# Nanobody substitutions against a plasmid stabilization system protein

The target is a plasmid stabilization system protein from Gammaproteobacteria.

Target sequence: MPKVKVSKEAATELEEAAAWYEKEQVGLGSRLIDAFEHAIQLLREPNPPLTPVQGEAARLGGKKLILHRFPFSLITVQFDQTITVVAFAHHSRKPGYWKERINL

Starting nanobody, numbered sequentially along the chain: QLQLVESGGGLVQPGGSLRLSCEASGFPFILLRTYWYRQAPGKQRELVAFIQGATNIKYADSVKGRFTISRDNAKNTVYLQMNSLRPEDTAIYYCVTNRWYVEDEEDYWGKGTPVTVSS

Computed backbone of the complex, before any changes:
């Protein structure tokens, strides 16, 4: 099973999103956290539902997992047995704004 | 700075109830995995319950059906409702949190709140 890590930048983005949703409706941030946890468990599976990101970052191994019911994707890169979530990207953000995070 | 304050402990008769509270300041509980641990004198510390997100809740077998963990996001507080208390529930109860998604993050521990179940 691959080890899954969440970068500081992705954690910050998750924290901001959860706070925003919870302010919009009590309990909605908690449901976002459930969706994120489910996505992390999928990343541990043998065939996670990942698709390549667009552009040059795909050549560096950038992939994404689209979150169910919320407009976010987990942007990932894999080294050895470790999958790192480098961004928790809202679908309205500029595509590829996270690409400098892939160069570890 | 992260701070956790437990309250609600005390002396209660067997069969009684107590509600423990853990209030956090400095970060939102909604993002945290939060545990209640307990330690009786001379015993190893043991997990009682934990809560994460909206639906991820678990209990130790010894407390299932008697204890309920919950979270009030607006008050930034986690609770442990303890019913049908027994003398073996006597312990210091600790509120413990971490950002479960951050690897190698150390757990944050409250100071503990003592619970004594005795006639």
């Amino acid at each position: 099973m691959p080890k899954v890590k969440v970068s500081k930048e992705a954690a910050t983005e998750l924290e901001e999103a959860a706070a925003w949703y919870e302010k919009e409706q009590v309990g909605l941030g908690s449901r976002l956290i459930d969706a994120f946890e489910h996505a992390i468990q999928l990343l541990r599976e043998p065939n996670p539902p990942l698709t390549p990101v667009q552009g040059e970052a795909a050549r560096l191994g950038g992939k994404k997992l689209i979150l169910h019911r919320f407009p976010f994707s987990l942007i990932t890169v894999q080294f050895d047995q470790t999958i790192t979530v480098v961004a928790f990207a809202h679908h309205s953000r500029k595509p590829g704004y996270w690409k400098e995070r892939i160069n570890l | 700075q992260l701070q956790l304050v437990e309250s609600g402990g005390g002396l209660v008769q067997p069969g009684g109830s107590l509600r423990l509270s853990c209030e956090a300041s400095g970060f939102p509980f909604i993002l945290l995995r939060t545990y209640w641990y307990r330690q009786a004198p001379g015993k190893q510390r043991e997990l009682v319950a934990f809560i994460q997100g909206a639906t991820n809740i678990k209990y130790a077998d010894s407390v299932k059906g008697r204890f309920t963990i919950s979270r009030d996001n607006a008050k930034n507080t986690v609770y442990l409702q303890m019913n049908s208390l027994r003398p073996e529930d006597t312990a210091i109860y600790y509120c413990v949190t971490n950002r479960w998604y951050v690897e190698d993050e150390e757990d944050y521990w409250g100071k503990g709140t003592p619970v004594t179940v005795s006639s």

Every structure and every gain, loss or tie here is computed rather than measured.

## R33Y + Y101R

Would R33->Y + Y101->R help or hurt the interaction with the target?

Result: Hurt, and badly, the prediction says. In CDR3, Y101 packs against target V6, A11, L14 and E15 and hydrogen-bonds to E15. Arginine keeps only V6, reaching target I40 and E37 as the pose shifts. In CDR1, Y33 gains a hydrogen bond to target E37. Losing the ring at 101 plausibly matters, but the substitutions are not separated. The start remains the running best.

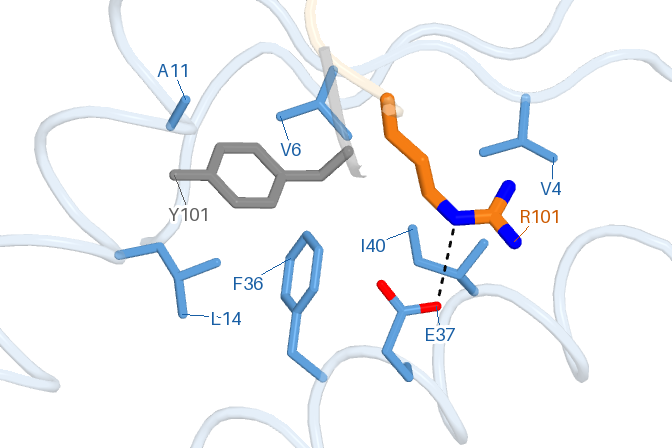
Y101->R near target V6, A11, L14 and E37, with the old side chain gray, the new one orange and target residues blue. The close-ups each come from a single predicted structure, whose polar contacts are dashed; the description keeps to bonds found in a majority of the models.

## I30->V + L31->R

Is the effect of I30->V + L31->R on affinity positive, negative, or null?

Result: Strongly negative, as modelled. In CDR1, I30 rests against target E22, G29 and S30, and L31 against target E15. The variant cannot be placed reliably, so its contacts offer no explanation.

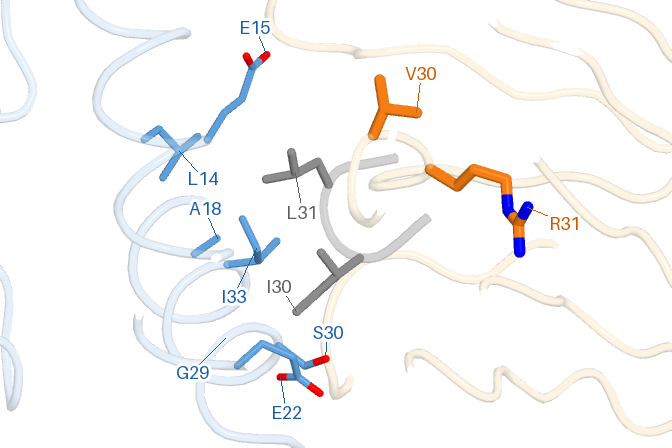
I30->V + L31->R laid onto the earlier pose, near target E15, E22, G29 and S30.

## Y101->K

Can I order Y101->K without worrying about losing binding?

Result: No, binding is predicted to drop. Lysine gives up tyrosine's packing and its hydrogen bond to target E15, and puts a positive charge near target R44. Lost contact and repulsion probably both contribute.

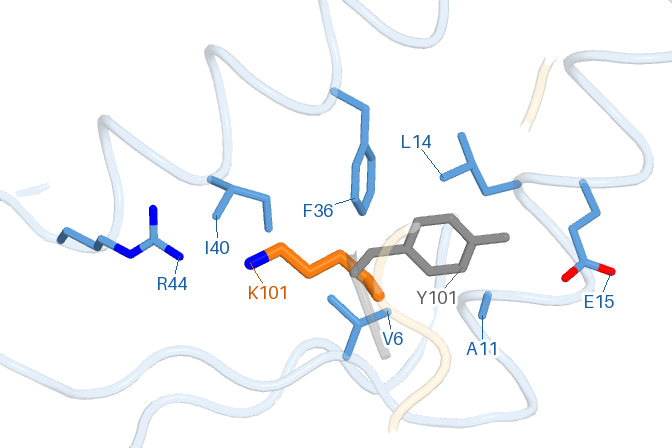
Y101->K near target A11, L14, E15 and R44.

## Q52->D

Does the Q52->D variant lose affinity for the target?

Result: Yes, predicted affinity falls sharply. Q52 in CDR2 hydrogen-bonds to target E37. Aspartate cannot donate that bond and may repel the glutamate, though no dependable pose exists to check this.

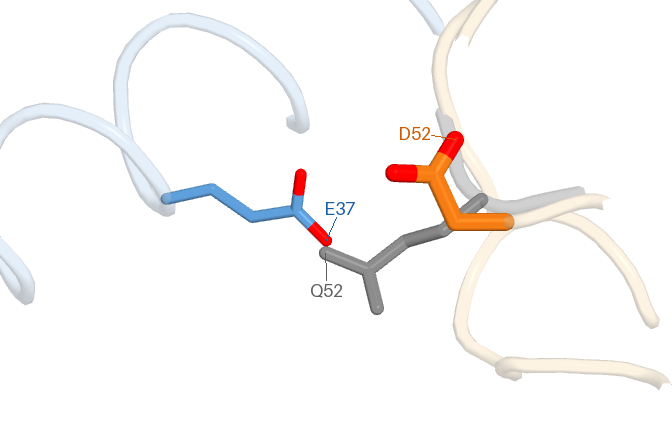
Q52->D beside target E37.

## I30->W

Does I30->W leave the binder's affinity intact?

Result: Yes, computed affinity is about the same. Tryptophan keeps target E22 and G29 and trades S30 for A18 and A19. This helical surface appears to have room for a large ring, but the substitution is not carried forward.

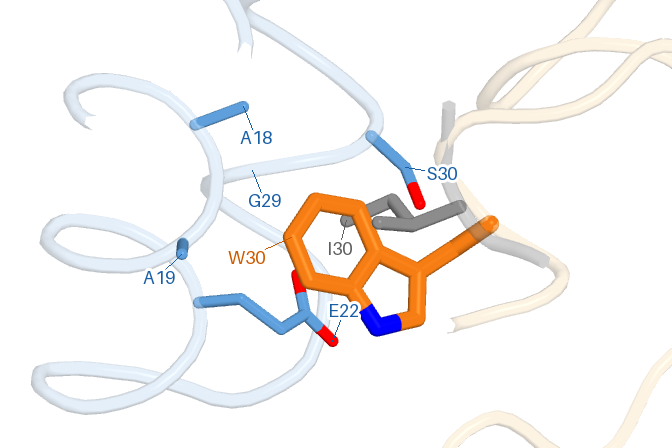
I30->W near target A18, A19, E22 and G29.

## Q52->L + R99->T

Is binding lost with Q52->L + R99->T?

Result: No, it is predicted to be roughly preserved. Leucine replaces the hydrogen bond to target E37 with packing against I33 and E37, while threonine removes a CDR3 salt bridge to target E15. A gain may offset a loss, or neither may matter much. The running best is unchanged.

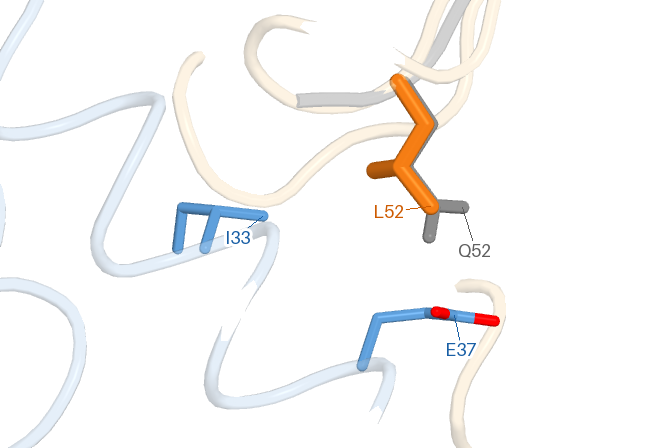
Q52->L beside target I33 and E37.

## A54->M + T55->H

Would A54->M + T55->H help or hurt the interaction?

Result: Hurt, according to the prediction. In CDR2, methionine adds target G27 to alanine's contacts with S30 and R31. Both positions keep their backbone hydrogen bonds to target D34, but histidine loses threonine's side-chain bond to it. That loss or the added bulk could be responsible.

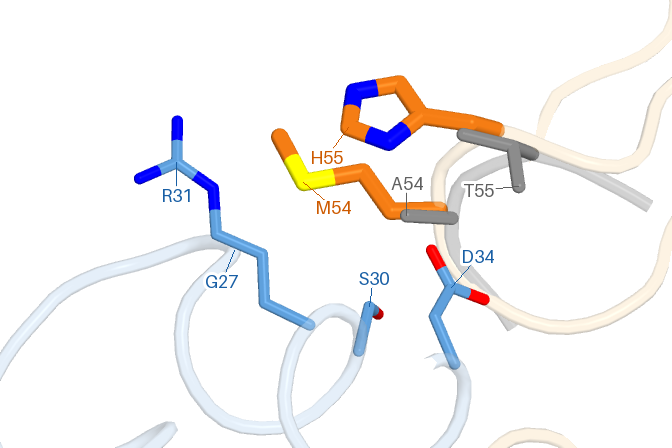
A54->M + T55->H near target G27, S30, R31 and D34.

## I30->H + L31->I

Is the effect of I30->H + L31->I on affinity positive, negative, or null?

Result: Positive, with a large predicted gain. Where leucine meets only target E15, isoleucine also reaches the hydrophobic L14 and I33. Histidine keeps target E22 and exchanges G29 and S30 for A18, while binder F27 settles against target E15. Better nonpolar packing is a likely reason, though neither substitution can take sole credit. This becomes the running best.

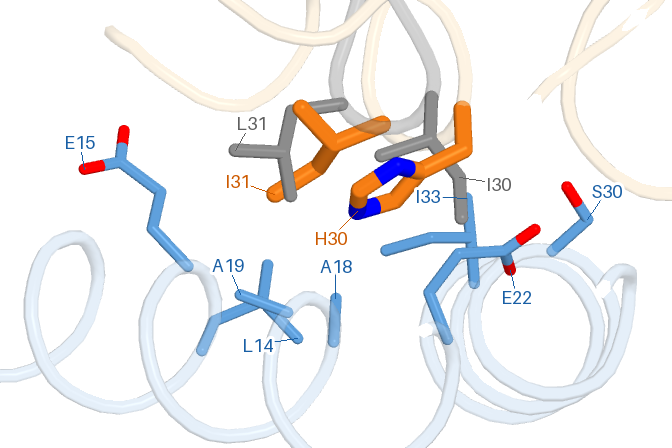
I30->H + L31->I near target L14, E15, A18, E22 and I33.

## H30->F

Can I order H30->F without risking weaker binding?

Result: Yes, binding is expected to improve. Phenylalanine retains target A18 and E22 and adds G29 and I33, while binder I31 shifts from target L14 to A18. A nonpolar ring seems to suit this largely nonpolar patch better than histidine does. F30 joins the running best.

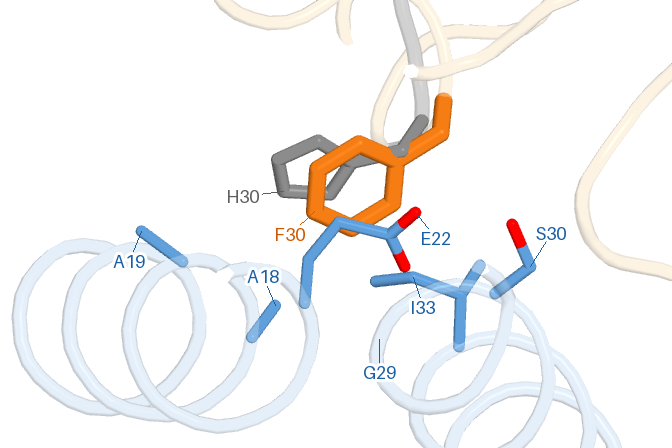
H30->F near target A18, E22, G29 and I33.

## F30->L + W100->G

Does the F30->L + W100->G variant lose affinity?

Result: Yes, the modelled loss is large. Leucine no longer reaches target G29 and I33. In CDR3, W100 lies against target I33, F36 and E37, whereas glycine makes no lasting contact. Both substitutions strip away hydrophobic packing, and new contacts elsewhere apparently cannot compensate.

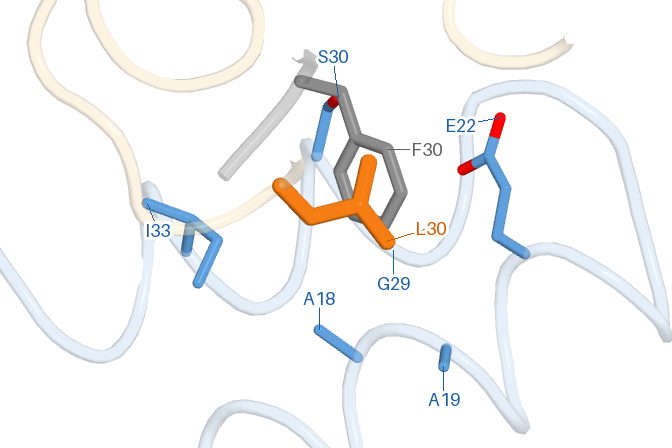
F30->L near target A18, E22, G29 and I33.

## F30->L + N56->R

Does F30->L + N56->R leave affinity intact?

Result: No, predicted affinity drops steeply. N56 in CDR2 only grazes target E37, and arginine forms a salt bridge with it. However, leucine trades target I33 for S30, and binder I31 loses target A18. Two poor variants now share L30, which casts suspicion on it without isolating its effect.

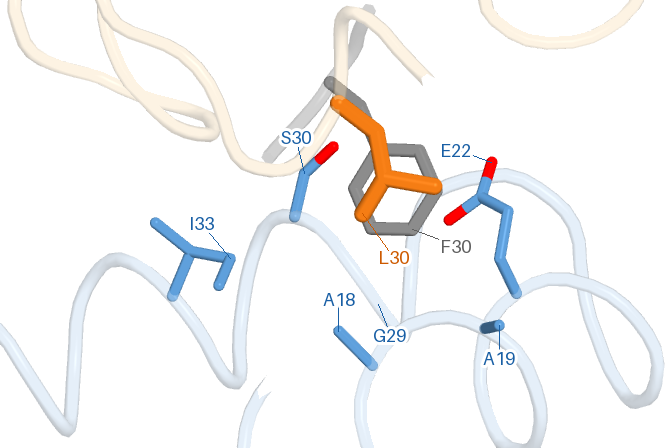
F30->L near target A18, E22, S30 and I33.

## A54->F + R99->F

Is binding lost with A54->F + R99->F?

Result: Yes, computed binding declines greatly. The pose shifts, taking position 54 from target S30, R31 and D34 to E22, G29 and I33, the patch binder F30 occupies in the running best. F99 loses the salt bridge to target E15. Since an earlier variant tolerates losing that bridge, bulk at 54 is the likelier cause.

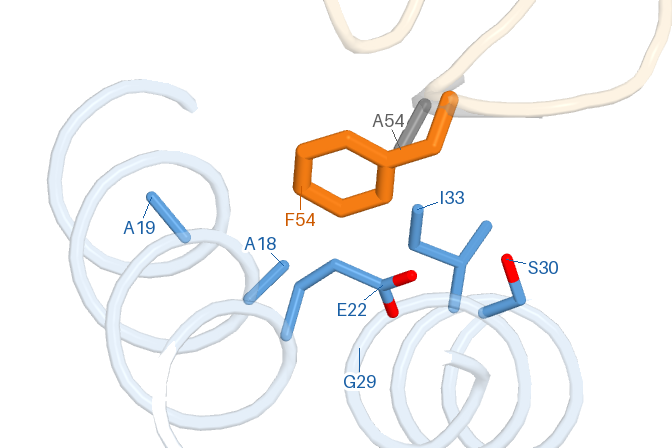
A54->F near target E22, G29 and I33, with the old binder laid onto the new pose.

## F29->L + V102->L

Would F29->L + V102->L help or hurt the interaction?

Result: Help, by the prediction. In CDR3, the longer leucine reaches target A11, where valine has no consistent contact. Position 29 in CDR1 has none before or after. The added nonpolar packing may explain the gain, although L29 could act through loop shape. Both substitutions enter the running best.

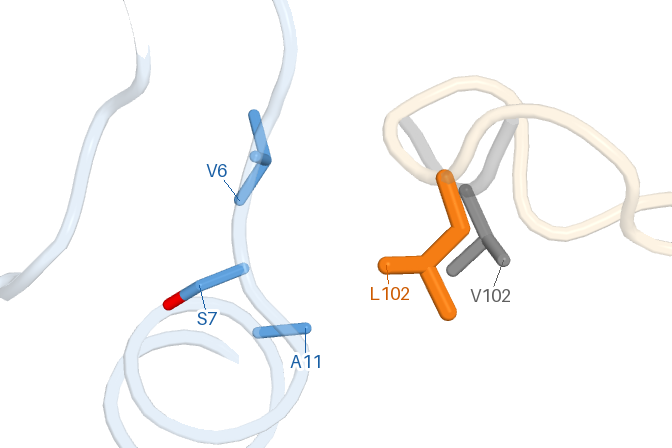
V102->L near target V6, S7 and A11.

## T55->S

Is the effect of T55->S on affinity positive, negative, or null?

Result: Essentially null, as computed. Serine preserves both the backbone and side-chain hydrogen bonds to target D34, suggesting that threonine's methyl group adds little. The running best keeps T55.

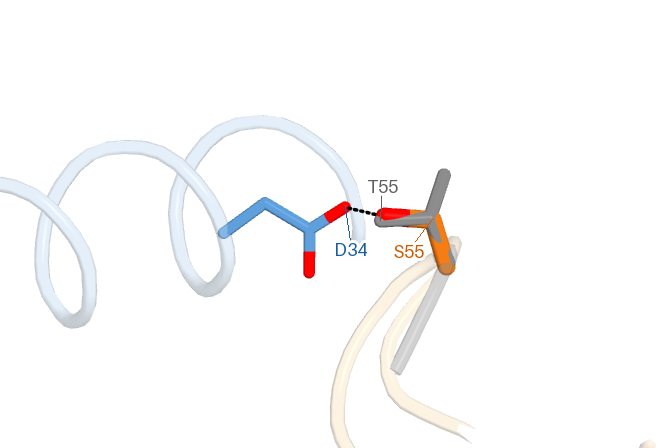
T55->S beside target D34.

## G53->N + W100->R

Can I order G53->N + W100->R without worrying about losing binding?

Result: No, binding is expected to fall substantially. In CDR2, asparagine turns glycine's glancing contact into a hydrogen bond to target D34, but neighboring binder A54 loses its hold on target S30. Arginine keeps target E37 and loses I33 and F36. Lost aromatic packing and a disturbed CDR2 may both contribute.

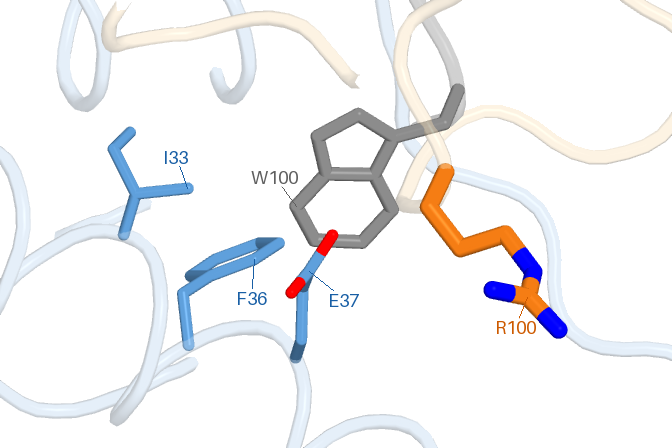
W100->R near target I33, F36 and E37.

## A54->S

Does the A54->S variant lose affinity for the target?

Result: No, modelled affinity is about the same. Serine gives up target S30 and R31 but adds a side-chain hydrogen bond to D34. Binder T55 loses its bonds to that aspartate, while binder Q52 and N56 gain bonds to target E37. These exchanges seem to balance, and A54 stays.

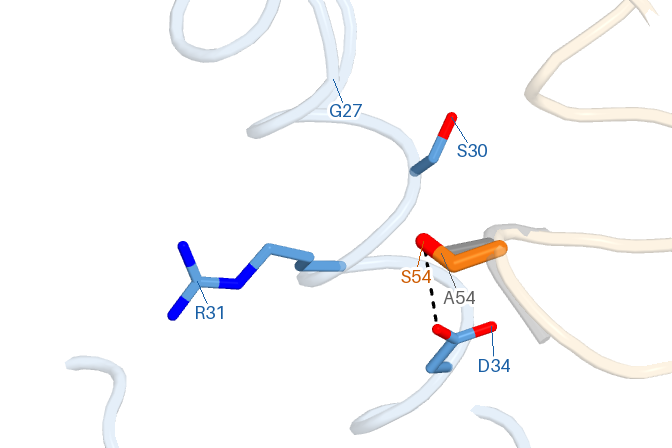
A54->S near target S30, R31 and D34.

## Y101->N

Does Y101->N leave the binder's affinity intact?

Result: No, predicted affinity drops a long way. Asparagine only brushes the target, losing tyrosine's packing against A11, L14 and E15 and its hydrogen bond. Binder L102 also loses target A11, and binder E103 its salt bridge to target K3. Tyrosine thus appears to help seat this stretch of CDR3.

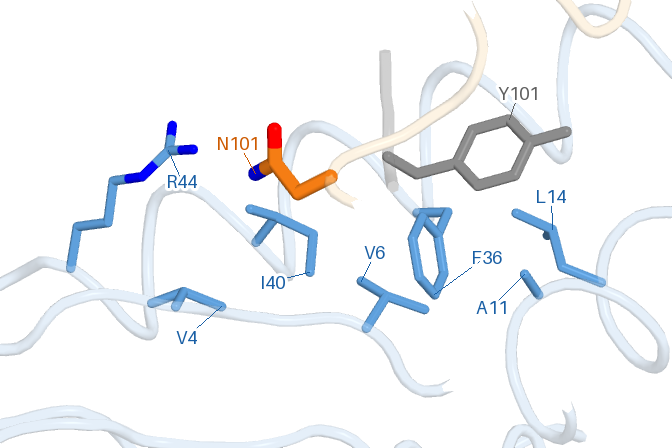
Y101->N near target V6, A11, L14 and I40.

## Q52->Y + E105->Y

Is binding lost with Q52->Y + E105->Y?

Result: Yes, computed binding declines. Y52 presses against target E37, which glutamine only skims in the running best, while position 105 in CDR3 has no stable contact either way. Binder W100 loses target I33, but polar contacts form elsewhere, so the contacts do not clearly explain the decline.

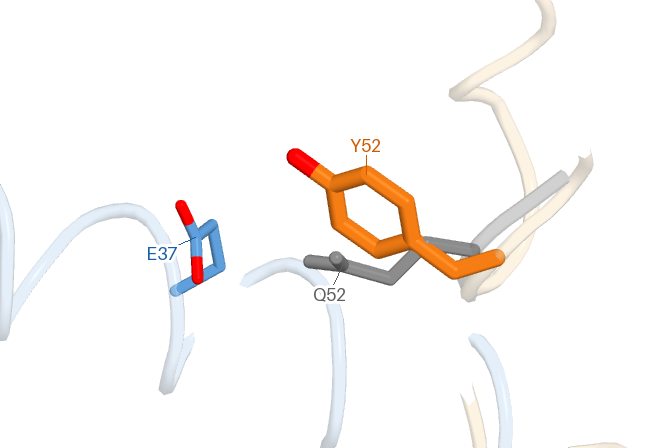
Q52->Y beside target E37.

## What this target wants from a binder

The overall best carries F29->L + I30->F + L31->I + V102->L and is predicted to bind far better than the start, with a confidently modelled interface.

Final sequence: QLQLVESGGGLVQPGGSLRLSCEASGFPLFILRTYWYRQAPGKQRELVAFIQGATNIKYADSVKGRFTISRDNAKNTVYLQMNSLRPEDTAIYYCVTNRWYLEDEEDYWGKGTPVTVSS

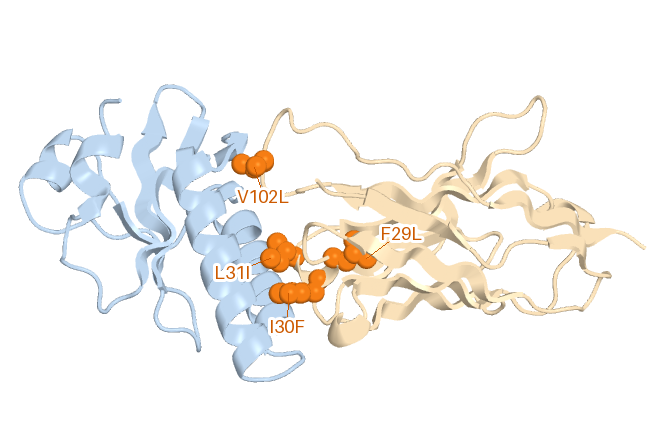
The final complex, with the target pale blue, the binder pale orange and side chains that differ from the start as orange spheres.

The predictions favor hydrophobic packing against the target's helices. In CDR1, that means phenylalanine at 30 and isoleucine at 31, both contacting target A18 and I33. In CDR3, it means tryptophan at 100 over target I33 and F36, tyrosine at 101 against target A11, L14 and E15, and leucine at 102, tested only alongside L29.

Polar contacts complete the modelled interface. Small residues suit binder positions 54 and 55 beside target D34, with serine tolerated at either. Framework R71 and N73 hydrogen-bond to target S30, and binder R99 and E103 form salt bridges with target E15 and K3, respectively.

The predictions disfavor aspartate at binder position 52 and lysine or asparagine at 101. Paired substitutions also argue against bulk at 54 and against removing the rings at 30 and 100, even when a new salt bridge or hydrogen bond forms elsewhere.